The target is an XRE family transcriptional regulator from Corynebacterium, possibly a single domain of it.

Target sequence: MTVNEKRGGDSVSYAVKVKREQMNELRRLTRKNETEMAKTIGVSRGTYRRAMEGENVSAAFIAGASLGFQVPFDSLFYTVETATKQAA

Starting antibody Fv, numbered sequentially along each chain: VH: QVQLVQSGGEVKKPGASVKVSCKASGYILTNDVVSWVRQAPGQGLEWMGWILLLTDYIKYAQKVQGRVSMTIDTHTSTANMELRSLRSDDTAVYYCAKRQYSSDDIDDYERDYVWGQGTTVTVSS VL: DVVMTQSPLSLPVTLGQPASISCRSSQSVVDSEGNTFLSWFQQRPGQSPRRLIYKVSNRDSGVPDRFSGSGSGTDFTLKISRVEAEDVGVYYCMQDLHPPVTFGGGTKVEIK

Predicted structure:
Amino acid sequence: MTVNEKRGGDSVSYAVKVKREQMNELRRLTRKNETEMAKTIGVSRGTYRRAMEGENVSAAFIAGASLGFQVPFDSLFYTVETATKQAA
Amino acid sequence: QVQLVQSGGEVKKPGASVKVSCKASGYILTNDVVSWVRQAPGQGLEWMGWILLLTDYIKYAQKVQGRVSMTIDTHTSTANMELRSLRSDDTAVYYCAKRQYSSDDIDDYERDYVWGQGTTVTVSS
Amino acid sequence: DVVMTQSPLSLPVTLGQPASISCRSSQSVVDSEGNTFLSWFQQRPGQSPRRLIYKVSNRDSGVPDRFSGSGSGTDFTLKISRVEAEDVGVYYCMQDLHPPVTFGGGTKVEIK
Repeated sequence: MTVNEKRGGDSVSYAVKVKREQMNELRRLTRKNETEMAKTIGVSRGTYRRAMEGENVSAAFIAGASLGFQVPFDSLFYTVETATKQAA
Repeated sequence: QVQLVQSGGEVKKPGASVKVSCKASGYILTNDVVSWVRQAPGQGLEWMGWILLLTDYIKYAQKVQGRVSMTIDTHTSTANMELRSLRSDDTAVYYCAKRQYSSDDIDDYERDYVWGQGTTVTVSS
Repeated sequence: DVVMTQSPLSLPVTLGQPASISCRSSQSVVDSEGNTFLSWFQQRPGQSPRRLIYKVSNRDSGVPDRFSGSGSGTDFTLKISRVEAEDVGVYYCMQDLHPPVTFGGGTKVEIK
């Protein structure tokens, strides 16, 4: 998920990524494989795998994981600030 | 060697609450799972729930759902279990137990399955 | 909930003789990858439980090799090849694939 804001004259973009270690510990405790984790979240296995490799995640991914495991956002996700302003 | 040291035994009246603490000695809780298991006099082991430290993922046994709270204080490496609205059938020895996943391999199994010494809670009129 | 049924409830054994404890689960404790989440715990008199065996047959660190586990699906066995005095206690099987985590009712091992 990417969120855009304006601060001063610059455009600032935010993205959301998975806390990989926390997601893996949750998987181990719940005894799920990747396919079962993805099903709980409501995404494809490929989408789950890419998120675990550091790809930005969608709002649907965030909602699915947070509600499916009944944990707050900060348990499984973090925000990163990204540059959206294109140079030359 | 990790030790889990639990708070001392308690005698409570029905309707009261009890808080049992479980402190990791010589170890800082990080990616641990802490489980709470109780054992009524002369009976077997009954799982009460667990908490995964890194995520605050919590699962409670249905029998105690709504009356139990489990927390971990990472600063003090202490797990706490509070049981409210006590009844006489809550009389038991309460154990904490912890385990840790010790490698980056997601399929690795828990190594350090360690139990506290137990805390006797007696609920009597 | 997965019901874990142990037999026998009481097992008096002569020192040096073998002991065998049975555990049955009311449903499979095998995950989609073939892992079987069945453990055995020992509780000596007056002590906390201690894990002996995990994933059916793997001994925990420091557990003597006279303890062995076997089984598949829903039927599991803990064996002690030659019972020693220190083996007195109550033995529990446990599954932790399907929450809630459930234990068997226990088997009390005593010396005759």

All structures and effects on binding described here were computed from modelled interfaces, and none was measured.

## Design 1: VH Arg99Glu

With VH Arg99Glu, predicted affinity fell relative to the starting design. Arg99, in CDR-H3, sat near target Arg31, so reversing its charge might have relieved a repulsion. Glu99, however, formed no lasting contact with the target. The arginine may have helped organize its acidic loop, although the contacts did not establish that. The starting design remained the current lead.

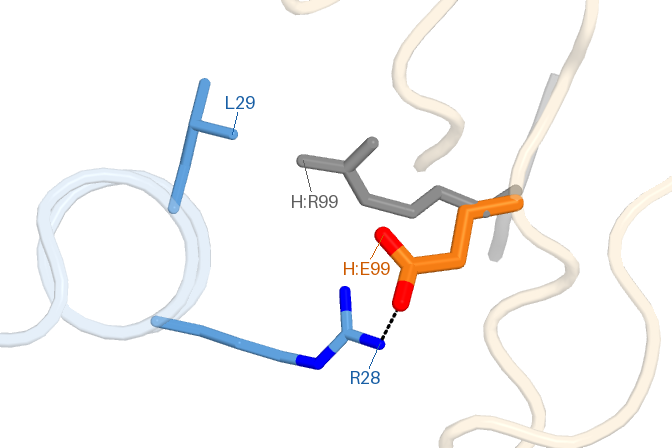
VH Arg99Glu near target Arg28 and Leu29, with the old side chain in gray, the new one in orange and target residues in blue. Here and below, any dashes link polar atoms that lie close in one sampled model; only those that persist from model to model count as bonds in the text.

## Design 2: VH Tyr101Phe

Predicted affinity for the VH Tyr101Phe variant went up. In CDR-H3, Tyr101 had rested against target Glu25 and Arg28 and hydrogen-bonded to the backbone of Arg28 and Leu29. Phe101 gave up that bonding, kept the packing and extended it to Leu29. A purely hydrophobic ring appeared to suit this helical surface better than one carrying a hydroxyl. This design became the current lead.

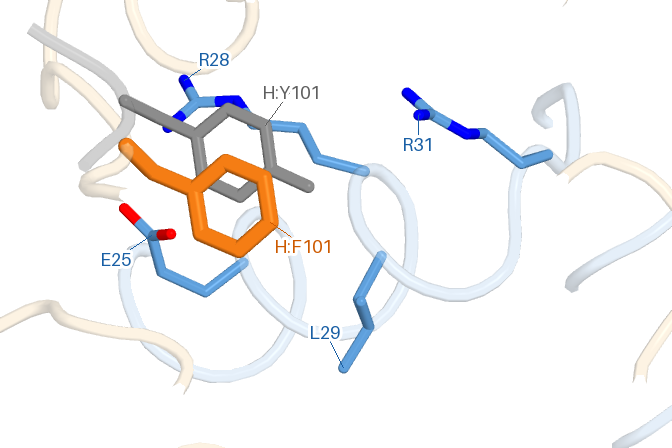
VH Tyr101Phe with target Glu25, Arg28, Leu29 and Arg31.

## Design 3: VH Thr55Val

VH Thr55Val left modelled binding about the same as in the current lead. Both residues at this CDR-H2 position packed against target Gln22 and made a backbone hydrogen bond to Ser75, which needs no side-chain hydroxyl. Valine added packing with target Ser75 and Leu76, and VH Asp56 reached target Pro72, while VH Leu54 lost target Glu21. These shifts may have offset one another. The substitution was not kept.

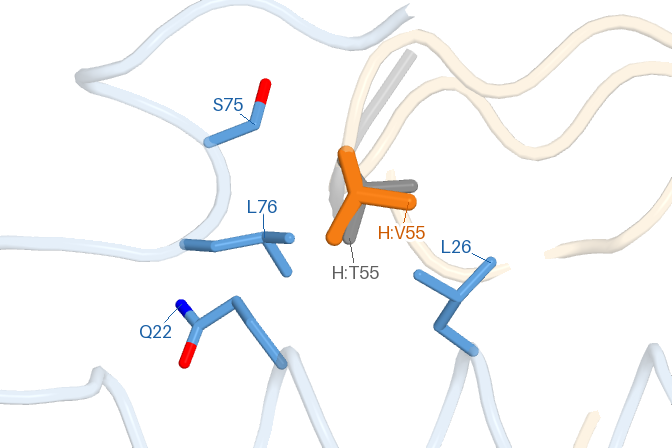
VH Thr55Val with target Gln22, Leu26, Ser75 and Leu76.

## Design 4: VH unchanged, VL Glu33Asn

VL Glu33Asn lowered computed affinity relative to the current lead. The CDR-L1 glutamate had lain against target Asn33, which the shorter asparagine only grazed. VH Leu54 also lost target Glu21, but that had happened without a net penalty in design 3. Reduced reach or the missing charge therefore seemed the likelier cause, and Glu33 stayed.

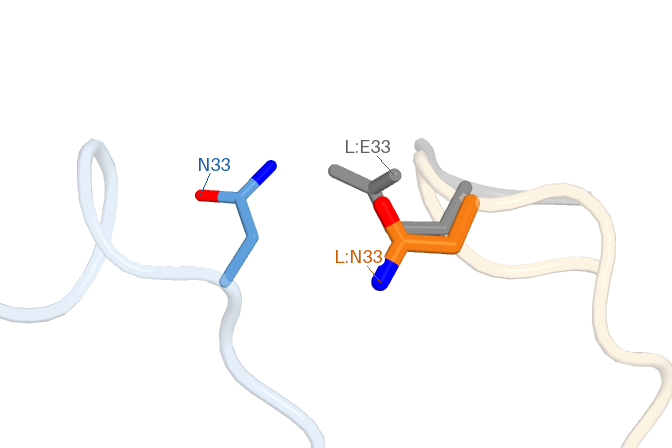
VL Glu33Asn beside target Asn33.

## Design 5: VH Thr55Val, VH Ile106Val and VL Pro99Val

For the variant combining VH Thr55Val, VH Ile106Val and VL Pro99Val, predicted affinity rose. Val55 kept the contacts with target Gln22 and Ser75 and added packing against Leu26. Neighbouring VH Asp56 now met target Pro72 and hydrogen-bonded to Ser75, while VH Leu54 lost target Glu21 and VH Tyr57 lost target Phe69. In CDR-H3, Ile106 had only brushed target Arg27, and Val106 made no stable contact. Neither residue at VL 99, in CDR-L3, engaged the target.

Thr55Val alone had been neutral, so the other substitutions may have acted indirectly through loop shape, but none could be credited individually. All three were carried forward in the new current lead.

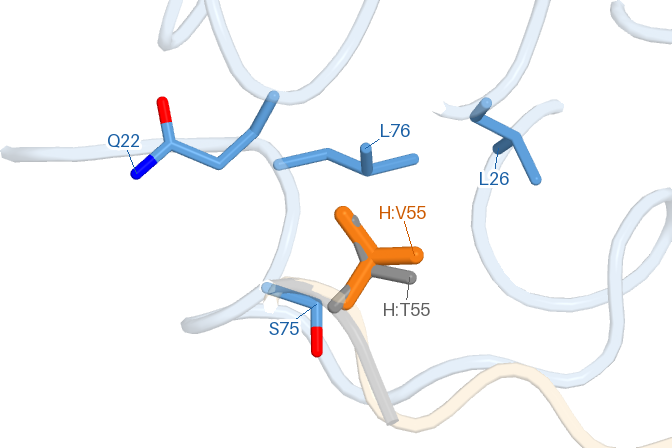
VH Thr55Val with target Gln22, Leu26, Ser75 and Leu76.

## Design 6: VH Thr30Ile

VH Thr30Ile was predicted to make the antibody bind less well. Neither residue at this CDR-H1 position held a contact with the target, so the added hydrophobic surface had no evident partner there. A hydrogen bond between VL Glu33 and target Asn33 disappeared, but the contacts did not explain how the two changes were linked. Thr30 was retained.

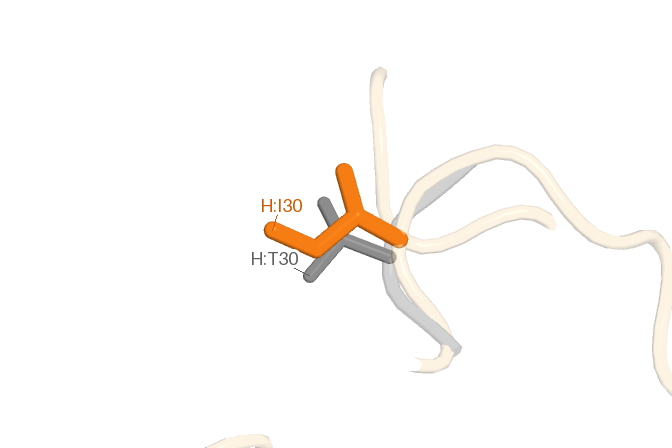
VH Thr30Ile, with no target residue close enough to be drawn.

## Design 7: VH Arg99Glu

Applied to the current lead, VH Arg99Glu again reduced predicted affinity. Glu99 still found no partner on the target, and this time VH Glu110 lost its salt bridge with target Arg31. Another acid in CDR-H3 may have upset the local charge arrangement. Arg99 was kept, having been favored in both backgrounds despite the nearby like charge.

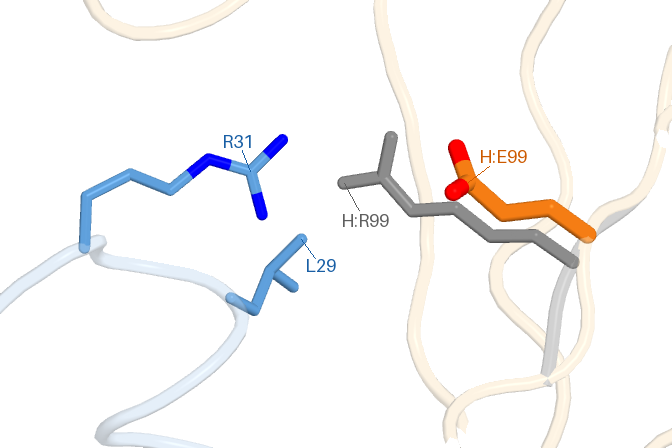
VH Arg99Glu with target Leu29 and Arg31.

## Design 8: VH Asn31His

Computed affinity for the VH Asn31His variant stayed about level. Asn31, in CDR-H1, had made only glancing contact with target Glu21 and Glu25, and histidine merely skimmed Glu21. This rim position apparently contributed little with either side chain. The current lead was unchanged.

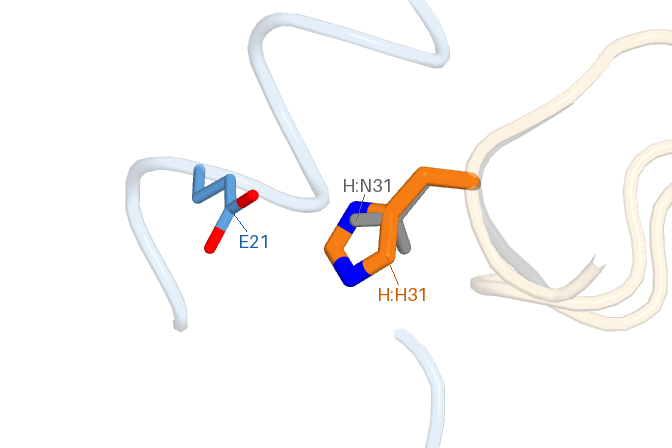
VH Asn31His near target Glu21.

## Design 9: VH Leu54Phe, Asp56Ser and Ser102Arg

Together, VH Leu54Phe, Asp56Ser and Ser102Arg weakened predicted binding. The larger Phe54 added target Glu21 to the leucine's packing against Gln22 and Glu25. Ser56 stayed against target Pro72 but lost the hydrogen bond to Ser75. Arg102 lost the serine's backbone hydrogen bond to target Arg28 and put a positive charge in the loop facing that arginine. VL Glu33 also stopped hydrogen-bonding to target Asn33. The polar losses plausibly outweighed the extra packing, though no single cause was isolated. None of the substitutions was kept.

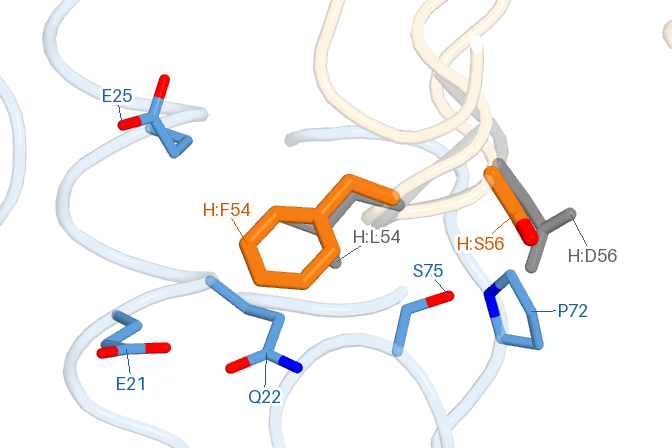
VH Leu54Phe and Asp56Ser with target Glu21, Gln22, Glu25, Pro72 and Ser75.

## Design 10: VH Leu52Arg

VH Leu52Arg sharply lowered predicted affinity relative to the current lead. Leu52, in CDR-H2, had packed against target Glu25 and Leu29. With arginine, the antibody could not be placed reliably on the target, so no new contacts could be read. A long, charged side chain probably fitted poorly against Leu29, even with Glu25 nearby as a possible partner. Leu52 stayed.

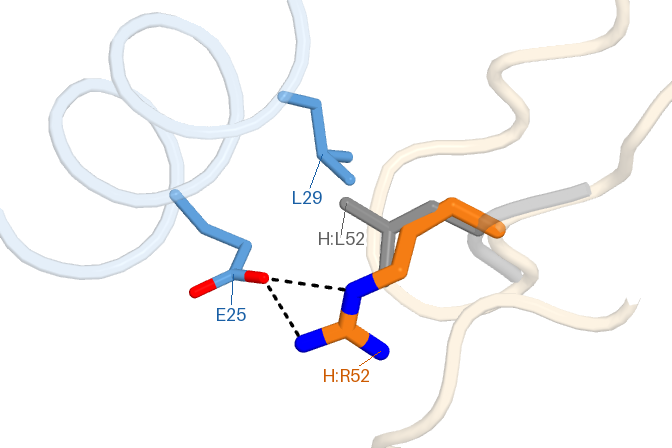
VH Leu52Arg with target Glu25 and Leu29.

## Design 11: VH Phe101Tyr, VH Ser102Leu and VL Phe37Tyr

Predicted affinity went down for the variant carrying VH Phe101Tyr, VH Ser102Leu and VL Phe37Tyr. Where Phe101 had covered target Glu25, Arg28 and Leu29, tyrosine only brushed Glu25. Leu102 lost the backbone hydrogen bond to target Arg28, while VL Tyr37 preserved the packing against target Arg31.

VH Val55 gained target Leu76, but VH Asp56, VH Glu110 and VL Glu33 lost their polar links to target Ser75, Arg31 and Asn33, respectively. The result agreed with the preference for phenylalanine in design 2, although the other substitutions may have contributed. The current lead stood.

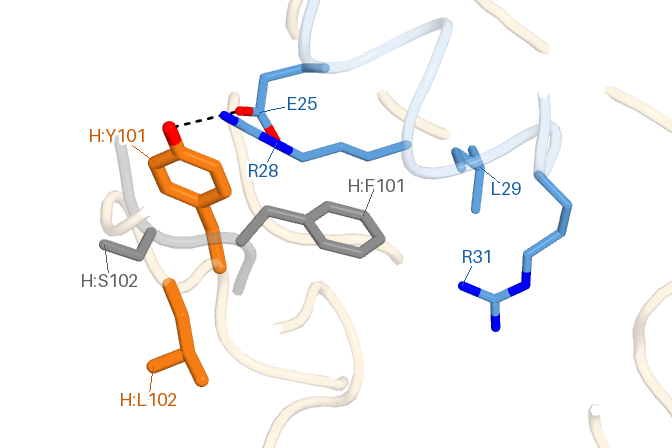
VH Phe101Tyr and Ser102Leu with target Glu25, Arg28, Leu29 and Arg31.

## Design 12: VH Val55Asn, VH Tyr57Asn and VL Phe37Leu

VH Val55Asn, VH Tyr57Asn and VL Phe37Leu together made modelled binding far worse, and the binding orientation became uncertain. In the current lead, Val55 had packed against target Gln22 and Leu26, Tyr57 had spanned target Leu26, Leu29, Thr30 and Val71, and VL Phe37 had lain against target Arg31. Polar asparagines were probably poor replacements on that largely hydrophobic patch, and leucine offered the arginine no aromatic face. The individual effects could not be separated, and the design was dropped.

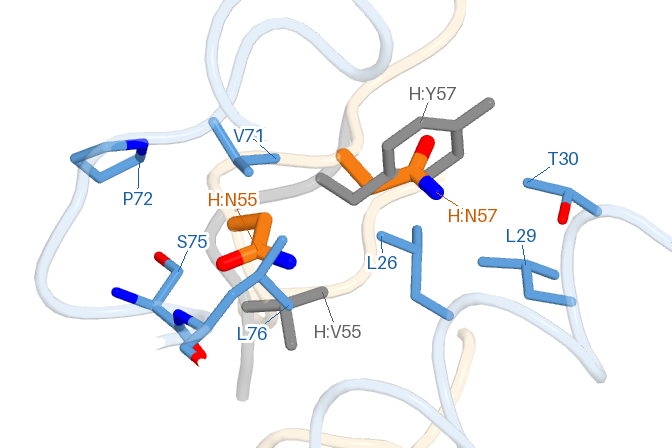
VH Tyr57Asn and Val55Asn, laid onto the earlier design's pose, with target Leu26, Leu29, Thr30, Val71, Pro72, Ser75 and Leu76.

## Design 13: VH Tyr109Arg

With VH Tyr109Arg, computed affinity fell below that of the current lead. Tyr109, in CDR-H3, had lightly touched target Arg31, whereas arginine made no persistent contact. The hydrogen bond from VL Glu33 to target Asn33 was also lost. Extra positive charge near Arg31, or loss of a ring supporting the loop, could account for the decline. Tyr109 was retained.

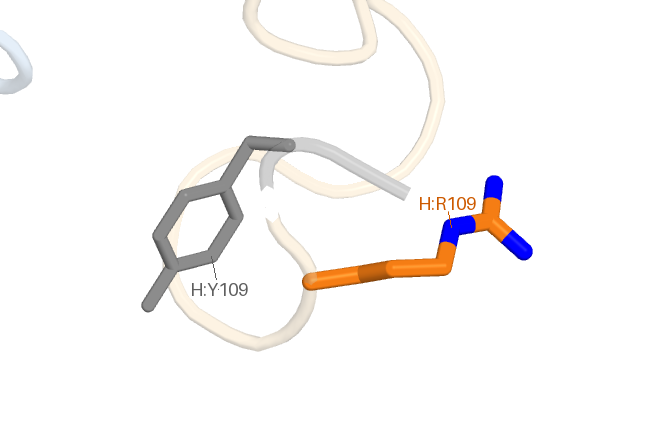
VH Tyr109Arg, with the old binder laid onto the new pose and no target residue close enough to be drawn.

## Design 14: VH Ser102Pro, VH Tyr109Lys and VL Ser32Thr

Predicted affinity dropped steeply for the combination of VH Ser102Pro, VH Tyr109Lys and VL Ser32Thr. Pro102 kept the backbone hydrogen bond to target Arg28, and VL Thr32 kept the hydrogen bond to target Asn33. Lys109 lost the slight contact with target Arg31, and VL Glu33 again lost its bond to target Asn33. These modest changes did not explain so large a fall. A cation at VH 109 echoed design 13, and proline may have strained CDR-H3, but neither was isolated here. The substitutions were discarded.

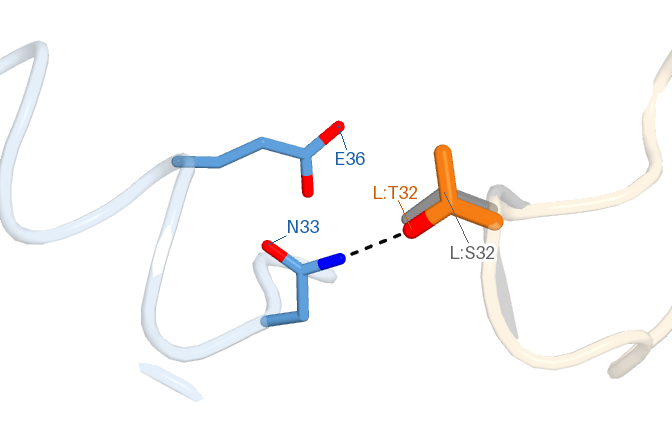
VL Ser32Thr with target Asn33 and Glu36.

## Design 15: VH Leu52Asn

VH Leu52Asn was predicted to weaken binding. Asparagine still met target Leu29 but no longer packed against Glu25, and both VH Val33 and VH Trp50 lost contact with Leu29. VL Ser32 gained a hydrogen bond to target Glu36, apparently without compensating. Taken with the arginine variant, this suggested that Leu52 held together a hydrophobic cluster around target Leu29. The current lead was kept.

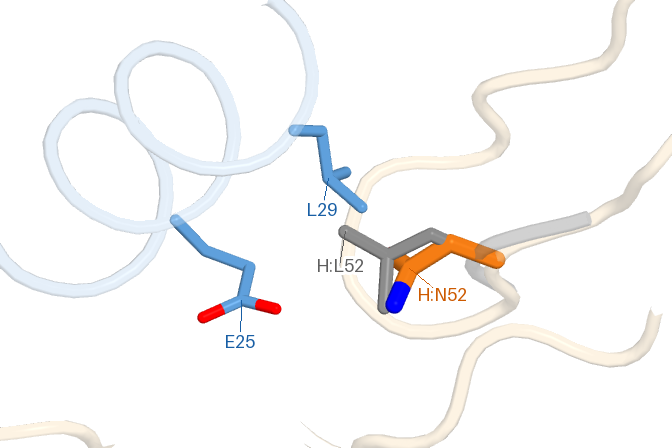
VH Leu52Asn with target Glu25 and Leu29.

## The best design and what the predictions favored

Design 5 was the best overall, with a confidently modelled interface and better predicted binding than the start. It carried VH Thr55Val, Tyr101Phe and Ile106Val, plus VL Pro99Val.

Final sequence: VH: QVQLVQSGGEVKKPGASVKVSCKASGYILTNDVVSWVRQAPGQGLEWMGWILLLVDYIKYAQKVQGRVSMTIDTHTSTANMELRSLRSDDTAVYYCAKRQFSSDDVDDYERDYVWGQGTTVTVSS VL: DVVMTQSPLSLPVTLGQPASISCRSSQSVVDSEGNTFLSWFQQRPGQSPRRLIYKVSNRDSGVPDRFSGSGSGTDFTLKISRVEAEDVGVYYCMQDLHVPVTFGGGTKVEIK

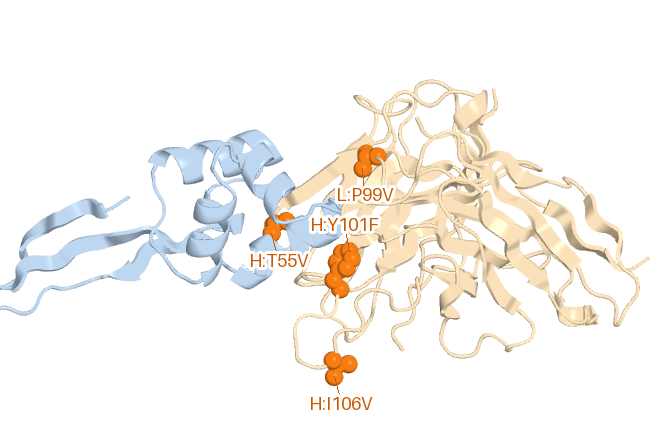
The whole final complex, with the target in pale blue, the binder in pale orange and side chains that differ from the start as orange spheres.

The predictions favored hydrophobic coverage of the target helix around Leu26 and Leu29, supplied by VH Val33, Trp50, Leu52, Tyr57 and Phe101. The clearest preferences were leucine at VH 52 and phenylalanine over tyrosine at VH 101. At VH 55, valine and threonine were about equivalent when compared alone.

Target Arg31 was held by the acids VH Glu110 and VL Asp96, with packing from VL Phe37 and Leu97. Hydrogen bonds secured the edges: VH Asp56 and the VH 55 backbone to target Ser75, the VH Ser102 backbone to target Arg28, and VL Ser32 and Glu33 to target Asn33.

The predictions disfavored polar or charged residues at VH 52, asparagine at VL 33, isoleucine at VH 30, glutamate in place of VH Arg99 and a cation at VH 109. With less certainty, since these appeared only in combinations, they also argued against replacing VH Tyr57 or Ser102.